# Antibody substitutions against a CdiI immunity protein

The target was a CdiI immunity protein domain-containing protein from Erythrobacteraceae, possibly a single domain of the full protein.

Target sequence: MNHFPPTEIRNLNELEAFDAMIAFIRAYWELRGKTSDDIANLLSNIDRNVWANGVPGDPASWGDWQIAVSSVLRTNGS

Starting antibody Fv: VH: QVQLVQSGAEVKKPGASVKVSCKAFGYIFLEYYIHWVRQAPGQGLEWVGWIAGYKPQTNYAQKFQGRVTMTRDTSISTAYMELSRLRSDDTAVYYCARQLISNTFFDIWGQGTMVTVSS VL: DIQMTQSPSSVSASVGDRVTIACRASESVLKFLNWYQQRPGKAPQLLIYAISNLHSGVPSRFSGSGSGTDFTLTINSLQPEDFATYYCQQTKKYPETFGGGTKLEIK

Computed backbone of the complex, before any changes:
Amino acid sequence: MNHFPPTEIRNLNELEAFDAMIAFIRAYWELRGKTSDDIANLLSNIDRNVWANGVPGDPASWGDWQIAVSSVLRTNGS
Amino acid sequence: QVQLVQSGAEVKKPGASVKVSCKAFGYIFLEYYIHWVRQAPGQGLEWVGWIAGYKPQTNYAQKFQGRVTMTRDTSISTAYMELSRLRSDDTAVYYCARQLISNTFFDIWGQGTMVTVSS
Amino acid sequence: DIQMTQSPSSVSASVGDRVTIACRASESVLKFLNWYQQRPGKAPQLLIYAISNLHSGVPSRFSGSGSGTDFTLTINSLQPEDFATYYCQQTKKYPETFGGGTKLEIK
Repeated sequence: MNHFPPTEIRNLNELEAFDAMIAFIRAYWELRGKTSDDIANLLSNIDRNVWANGVPGDPASWGDWQIAVSSVLRTNGS
Repeated sequence: QVQLVQSGAEVKKPGASVKVSCKAFGYIFLEYYIHWVRQAPGQGLEWVGWIAGYKPQTNYAQKFQGRVTMTRDTSISTAYMELSRLRSDDTAVYYCARQLISNTFFDIWGQGTMVTVSS
Repeated sequence: DIQMTQSPSSVSASVGDRVTIACRASESVLKFLNWYQQRPGKAPQLLIYAISNLHSGVPSRFSGSGSGTDFTLTINSLQPEDFATYYCQQTKKYPETFGGGTKLEIK
């Protein structure tokens, strides 16, 4: 990739972006040999396959995520 | 349909090498890791390692470091495991299994390849 | 390495019985725990992922529970097709490791 950001990018809703974030972090953890307990704990807390209703393993994670999303949208919402 | 099809049974002598193939059908090969798991006759399951579909990244169990090489050819959606300096306790069925990079489980397994090492 | 210990190593049961299989990890595996079924002469098949989530197509008579280091697979109202070997798997650390297996046999 010679230039960033790319000219064509996909739109994700905030739940899709959350799931993409999980996948990205999990892939990093796996590529680094699963040596970090902190990343393992993070992944366990944000995993949405723990409760039947699909809430993250630590339910507070969704609220924390939404604050991060709002922060990003404030910088982009000119 | 989604499946993994492995190469046929192999009979080898101690000191030789074996290369097992695992061809993927019906899914996007690049989105998955291919894991290799072996099972000695009458025994349980032992993880050997994985190779990523989207990049030539591998991870091997320490027990196999230096003897195992995993490769893939994305143009034909095929993963390979080569095990060298074979010994009799390498006799096992070798399975490939896929894991979506966003999950942690093996939802589709190959049929297994019996590798027999005997003098 | 994380050692996974299954008990019992084998169990004899009749159709209709309730069976429980235990899996213990040598250290916490958090929620990174899966269960597989292996019928004689066949490859393993996923039953349950992340402790308690049934894989698509798995009958509701299967359930998983536990946390941290202690996990249980339960089969309610055993059926003839359930006579197989069951393995737990931890995916928290490499090498990923399996329990030694529990063979479920017809009584």

The site comprised helical target residues between A23 and S44, a connecting loop bearing G33 and K34, and a further loop around N49 and V50. Antibody residues are labelled heavy or light and numbered sequentially along each chain. Nothing here was measured: the structures and binding effects were computed, and are best read as plausible estimates.

## Design 1: heavy Q99E

Heavy Q99E was predicted to be neutral relative to the starting design, which remained the running best. The CDR-H3 glutamine had hydrogen-bonded to target E30. Glutamate placed a negative charge beside that acid, and light Y94 lost its contact with it. These unfavorable-looking changes did not explain the tolerance.

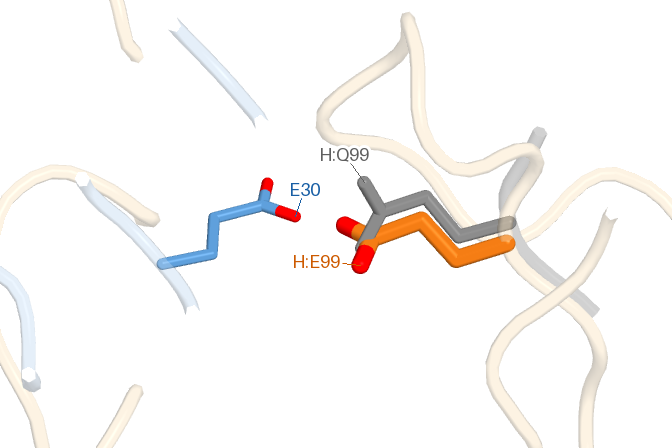
Heavy Q99E beside target E30, with the old side chain gray, the new one orange and target residues blue. Throughout, dashed lines are the polar contacts of just the one model drawn; the text follows the consensus of the predictions, so the two can differ.

## Design 2: heavy N59H, light K31Y, light K92W

Heavy N59H with light K31Y and K92W underperformed in silico. Heavy N59 had grazed target E30 and G33, light K31 had rested against target V50, and light K92 had paired with target D37 while touching A40. The variant could not be placed reliably, so no single substitution could be blamed.

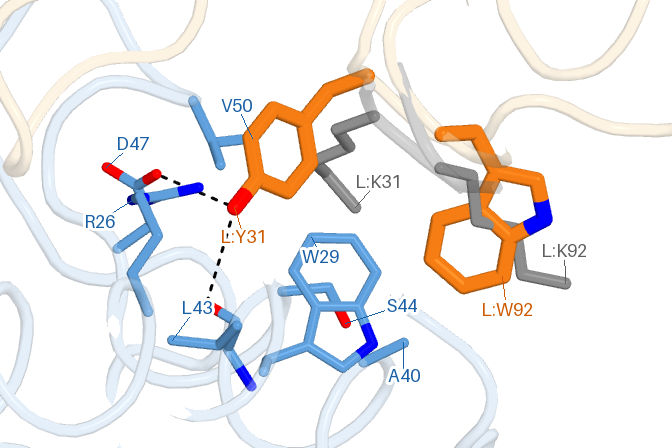
Light K31Y and K92W, with target residues including W29, A40, S44 and V50.

## Design 3: heavy Q99R

Heavy Q99R ranked level with the running best. Arginine turned the hydrogen bond to target E30 into a salt bridge. However, heavy Y33 and light N53 lost packing against target E30 and N49, respectively, and light K93 lost its salt bridge to target D37, possibly cancelling the gain.

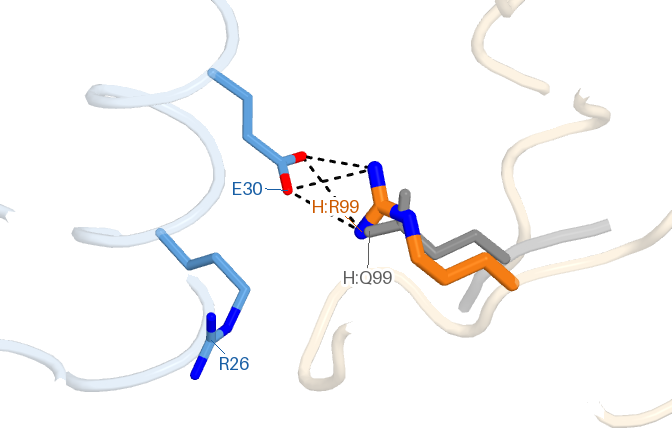
Heavy Q99R with target R26 and E30.

## Design 4: heavy Y33N, light Y49F, light K92G

The combination of heavy Y33N, light Y49F and light K92G was predicted to diminish binding. The original residues had contacted target E30, N49 and D37, respectively. No dependable complex emerged, although removing an aromatic hydrogen-bond donor and a charged side chain plausibly weakened the interface.

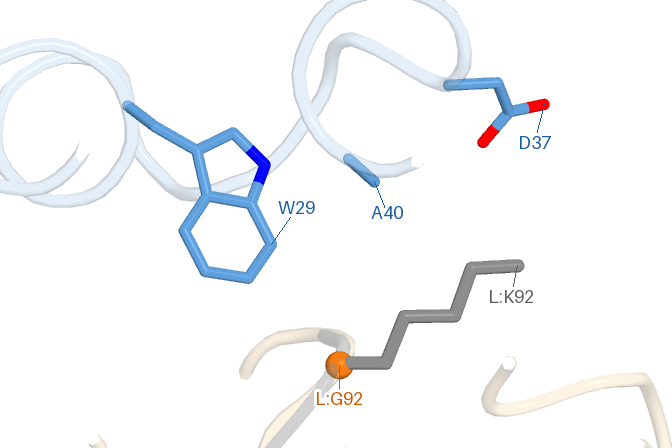
Light K92G with target W29, D37 and A40.

## Design 5: heavy Y33H, heavy K55A, light Y49F

Heavy Y33H and K55A with light Y49F left the ranking about unchanged. Histidine preserved the CDR-H1 hydrogen bond to target E30, and phenylalanine preserved the framework contact with target N49. Alanine gave up only a glancing contact with target L31, so the main interactions apparently survived.

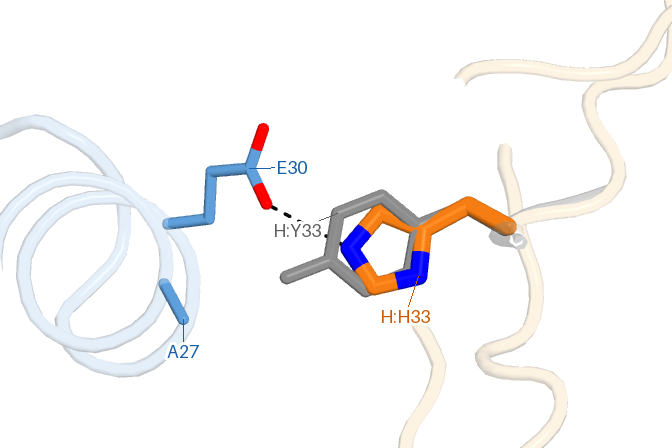
Heavy Y33H with target A27 and E30.

## Design 6: heavy T104V, light F32A, light Y94R

Heavy T104V with light F32A and Y94R ranked far worse. Heavy T104 had lain against target R26, light F32 against target W29 and A40, and light Y94 across target E30, G33 and K34. The new binding geometry was uncertain. Losing two aromatic rings and introducing a cation near target K34 were both possible causes.

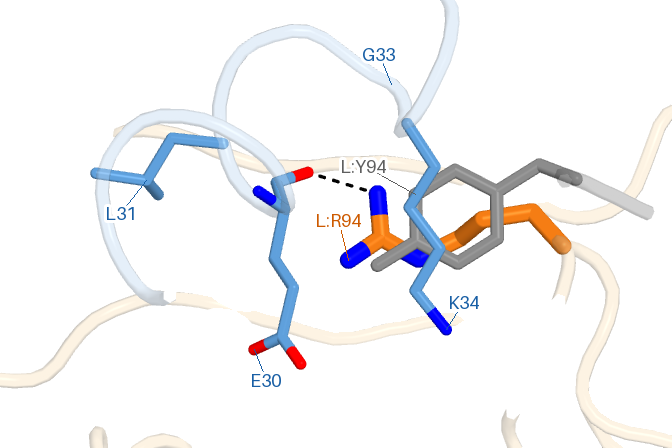
Light Y94R with target E30, L31, G33 and K34.

## Design 7: light S52R

Light S52R made no appreciable difference to predicted binding. The CDR-L2 serine had only brushed target V50, and arginine merely skimmed V50 and W51, suggesting a peripheral position.

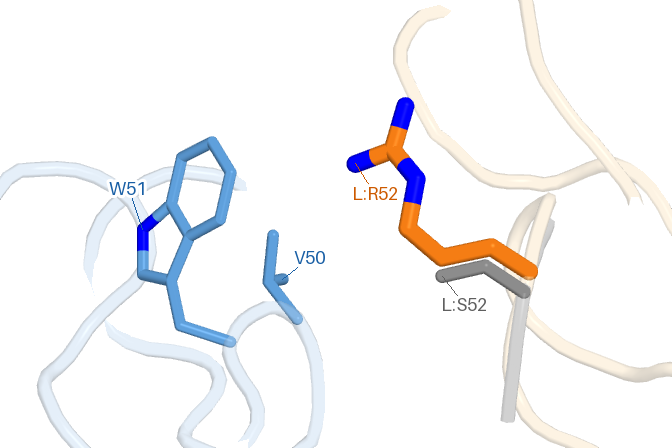
Light S52R with target V50 and W51.

## Design 8: light Y94K

Light Y94K was predicted to be deleterious. The CDR-L3 tyrosine had covered target E30, G33 and K34, whereas the lysine variant had no trustworthy placement. Lysine may have fitted this turn poorly or been repelled by target K34.

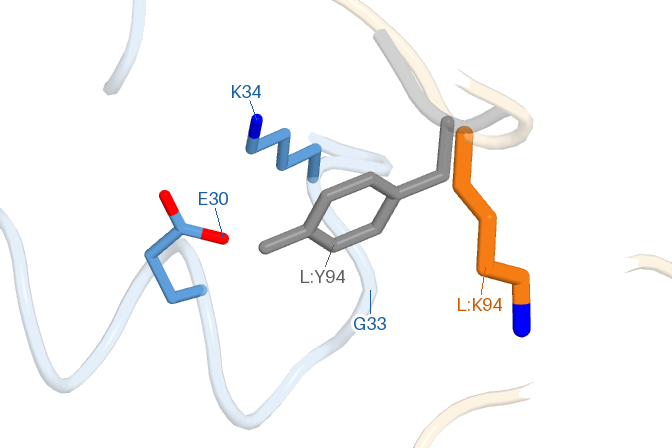
Light Y94K with target E30, G33 and K34.

## Design 9: heavy Q57D, heavy T104W, light N53L

Heavy Q57D and T104W with light N53L performed like the running best in silico. Aspartate stayed against target L31, and tryptophan reached target D47 as well as R26. Leucine kept touching target N49 and added V50, but gave up a hydrogen bond to the N49 backbone. Broader packing brought no net predicted benefit.

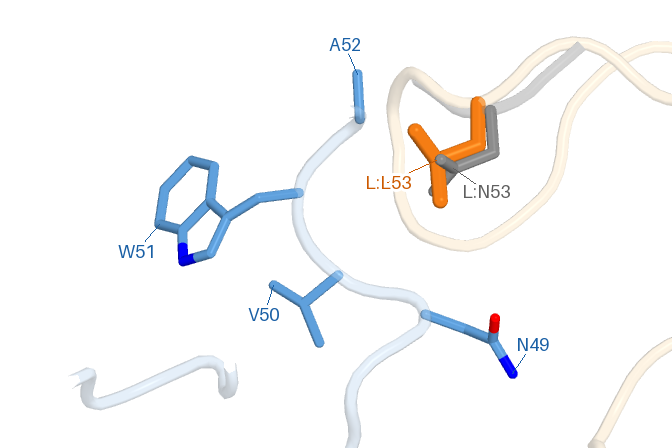
Light N53L with target N49, V50, W51 and A52.

## Design 10: light L30V

With light L30V, the antibody was predicted to bind worse. The CDR-L1 leucine had nestled against target A40, N41 and S44 on one helix face. The variant's contacts could not be assigned, but the shorter, beta-branched valine probably covered that surface less well.

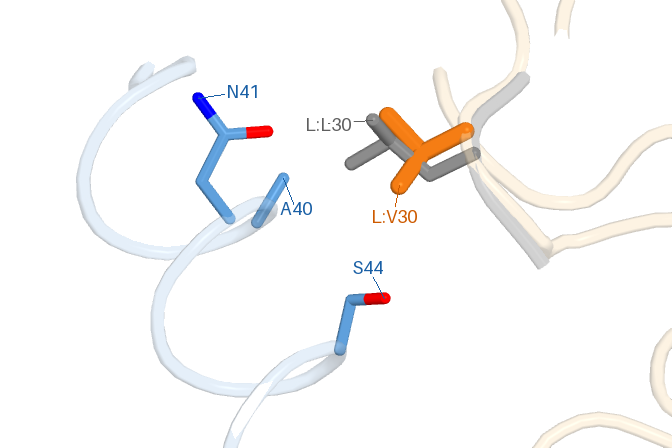
Light L30V with target A40, N41 and S44.

## Design 11: light K31M

Light K31M outperformed the starting design in silico and became the running best. In CDR-L1, lysine had touched only target V50, whereas methionine lay across S44, D47 and V50. A flexible, uncharged side chain seemed to suit this junction of helix and loop.

The improvement came despite losses elsewhere: heavy S102 left target A23, light F32 left target A40, and light K92 lost its salt bridge to target D37.

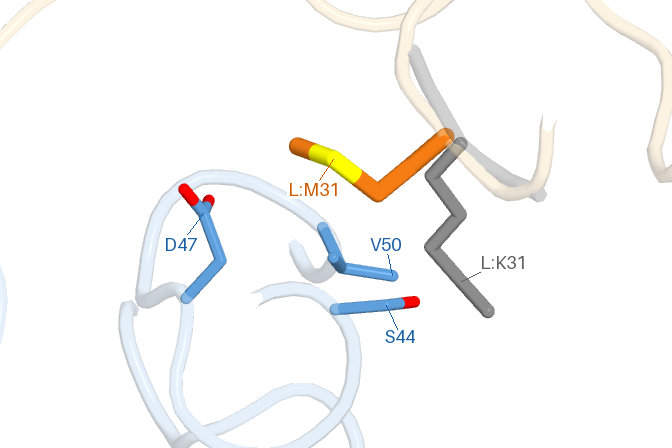
Light K31M with target S44, D47 and V50.

## Design 12: heavy Q57K, heavy T104D, light Y94Q

Adding heavy Q57K, heavy T104D and light Y94Q was predicted to boost binding, and all three were carried forward with light K31M. Heavy K57 touched target L31, as glutamine had. In CDR-H3, heavy D104 retained threonine's contact with target R26 and formed salt bridges to R26 and K34, although it sat near the like-charged E30. Light Q94 stayed against target G33 and K34 and hydrogen-bonded to E30.

Nearby, heavy W50 replaced heavy Y33 as a hydrogen-bond partner of target E30, heavy N103 gained a backbone hydrogen bond to target R26, and light F32 regained target A40. The salt bridges offered an attractive explanation, but this design alone could not apportion credit.

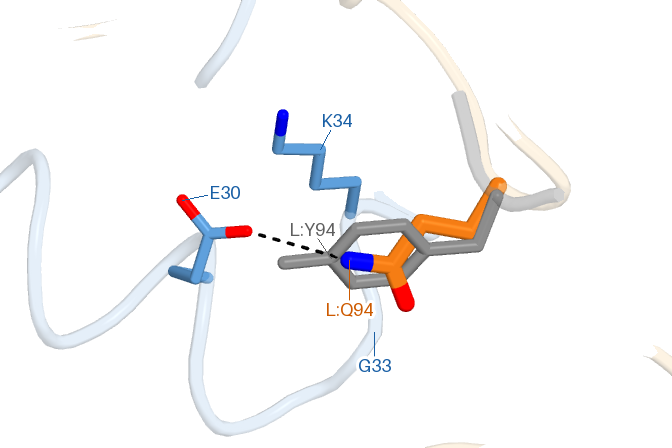
Light Y94Q with target E30, G33 and K34.

## Design 13: light K93R

Light K93R was predicted to be neutral and was not kept. Both side chains formed a salt bridge from CDR-L3 to target D37, so either cation appeared adequate.

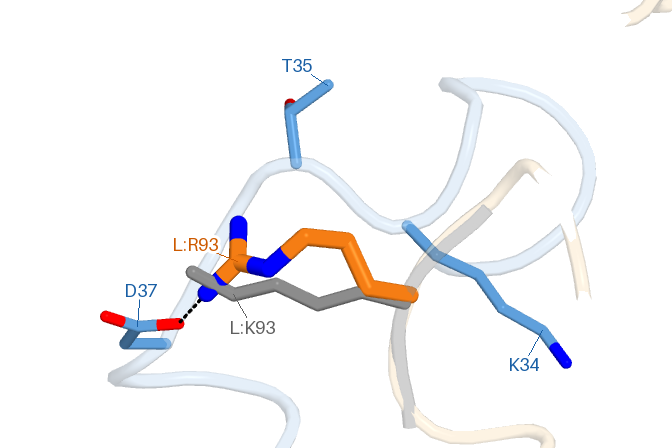
Light K93R with target K34, T35 and D37.

## Design 14: light L30H, Y49A and T91H

Light L30H, Y49A and T91H together underperformed severely in silico. Light H30 kept target A40 and N41 but missed S44, light A49 no longer reached target N49, and light H91 retained the backbone hydrogen bond to target K34. Heavy D104 lost its salt bridge to that lysine, while light K92 replaced light K93 opposite target D37. The penalty may have reflected several losses together.

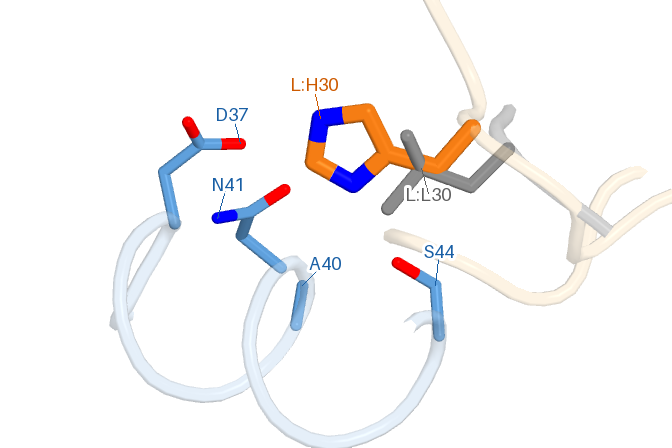
Light L30H with target D37, A40, N41 and S44.

## Design 15: heavy K57I

Heavy K57I ranked alongside the running best without replacing it. Isoleucine leaned on target L31 as lysine had, though light Q94 lost its hydrogen bond to target E30. This CDR-H2 contact seemed undemanding, since glutamine and aspartate had also made it.

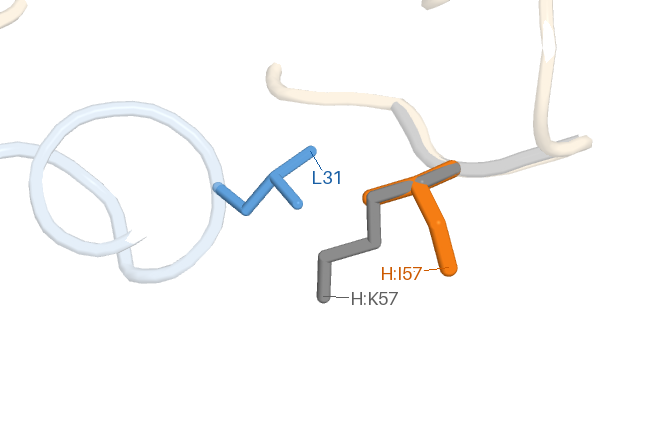
Heavy K57I with target L31.

## Design 16: heavy D104S

Heavy D104S was predicted to diminish binding. Serine offered a hydrogen bond to target R26 in place of the salt bridges to R26 and K34. Heavy W50 and light Q94 also lost their hydrogen bonds to target E30. This isolated substitution supported a contribution from the aspartate, probably through its charge.

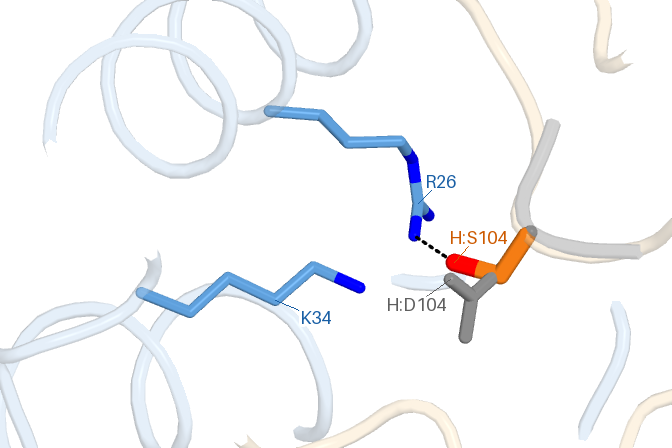
Heavy D104S with target R26 and K34.

## Design 17: heavy D104W, light L30S, light M31L

Heavy D104W with light L30S and M31L was predicted to bind much worse. Tryptophan contacted target R26 and D47 but could not form salt bridges. Serine exchanged leucine's helix packing for a hydrogen bond to target S44, and light L31 reached target S44 and V50 but not D47. Tryptophan had been tolerated in design 9, but there it replaced threonine and had no charge pairing to lose.

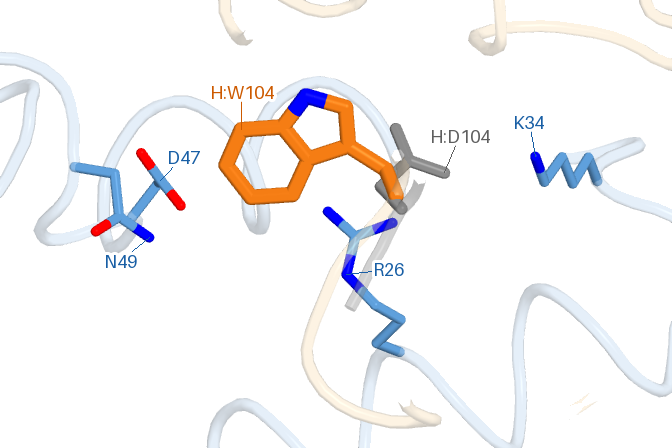
Heavy D104W with target R26, K34, D47 and N49.

## Design 18: heavy E31D, heavy D104S, light M31K

Heavy E31D and D104S with light M31K ranked far below the running best. Neither acid at heavy position 31 engaged the target consistently. Heavy S104 scarcely reached target R26, and light K31 retreated to target V50 alone. Light K92 recovered its salt bridge to target D37, apparently too little to offset two changes that designs 11 and 16 had separately disfavored.

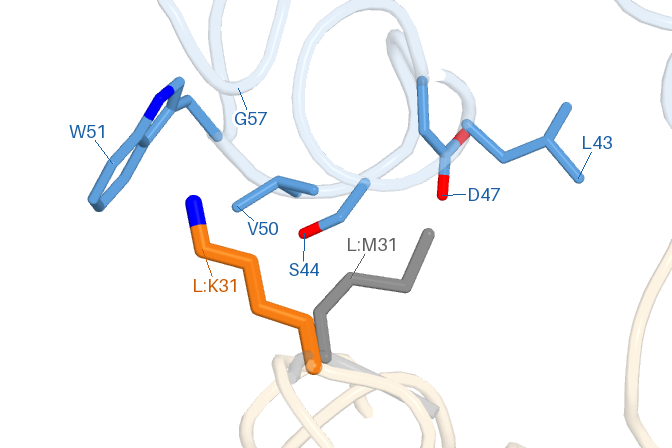
Light M31K with target residues including S44, D47 and V50.

## What the predictions favored

Design 12 was the best overall, carrying heavy Q57K and T104D with light K31M and Y94Q. It ranked far better than the start, and its interface was predicted with moderate confidence.

Final sequence: VH: QVQLVQSGAEVKKPGASVKVSCKAFGYIFLEYYIHWVRQAPGQGLEWVGWIAGYKPKTNYAQKFQGRVTMTRDTSISTAYMELSRLRSDDTAVYYCARQLISNDFFDIWGQGTMVTVSS VL: DIQMTQSPSSVSASVGDRVTIACRASESVLMFLNWYQQRPGKAPQLLIYAISNLHSGVPSRFSGSGSGTDFTLTINSLQPEDFATYYCQQTKKQPETFGGGTKLEIK

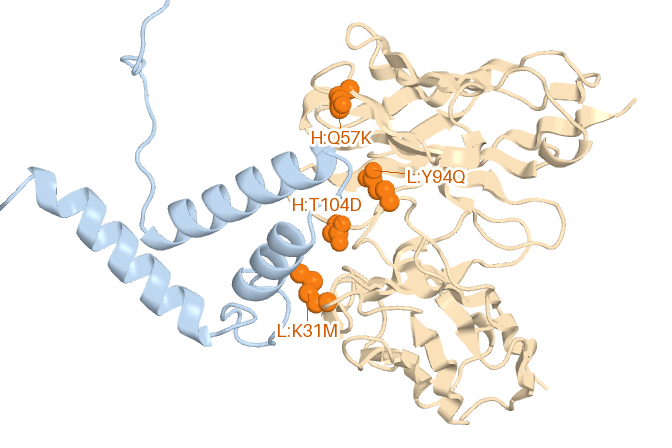
The final complex, with the target pale blue, the antibody pale orange and side chains that differ from the start as orange spheres.

The clearest predicted preferences were for aspartate at heavy 104, between target R26 and K34, and for leucine at light 30 and methionine at light 31, covering the target from A40 to V50. Around them, heavy W50, heavy Q99 and light Q94 hydrogen-bonded to target E30, light E96 paired with target K34, and a cation at light 93 met target D37. Aromatic rings at light 32 and 49 lay against target W29 and N49, though their removal was tested only in combinations. Heavy 57, heavy 99 and light 52 tolerated variation.

The predictions argued against shortening light L30, removing the charge at heavy 104, or placing a cation at light 94, where uncharged tyrosine and glutamine were both accommodated. They favored a binder that met the target's basic pair with an acid and its neighboring helix and loop with long nonpolar side chains.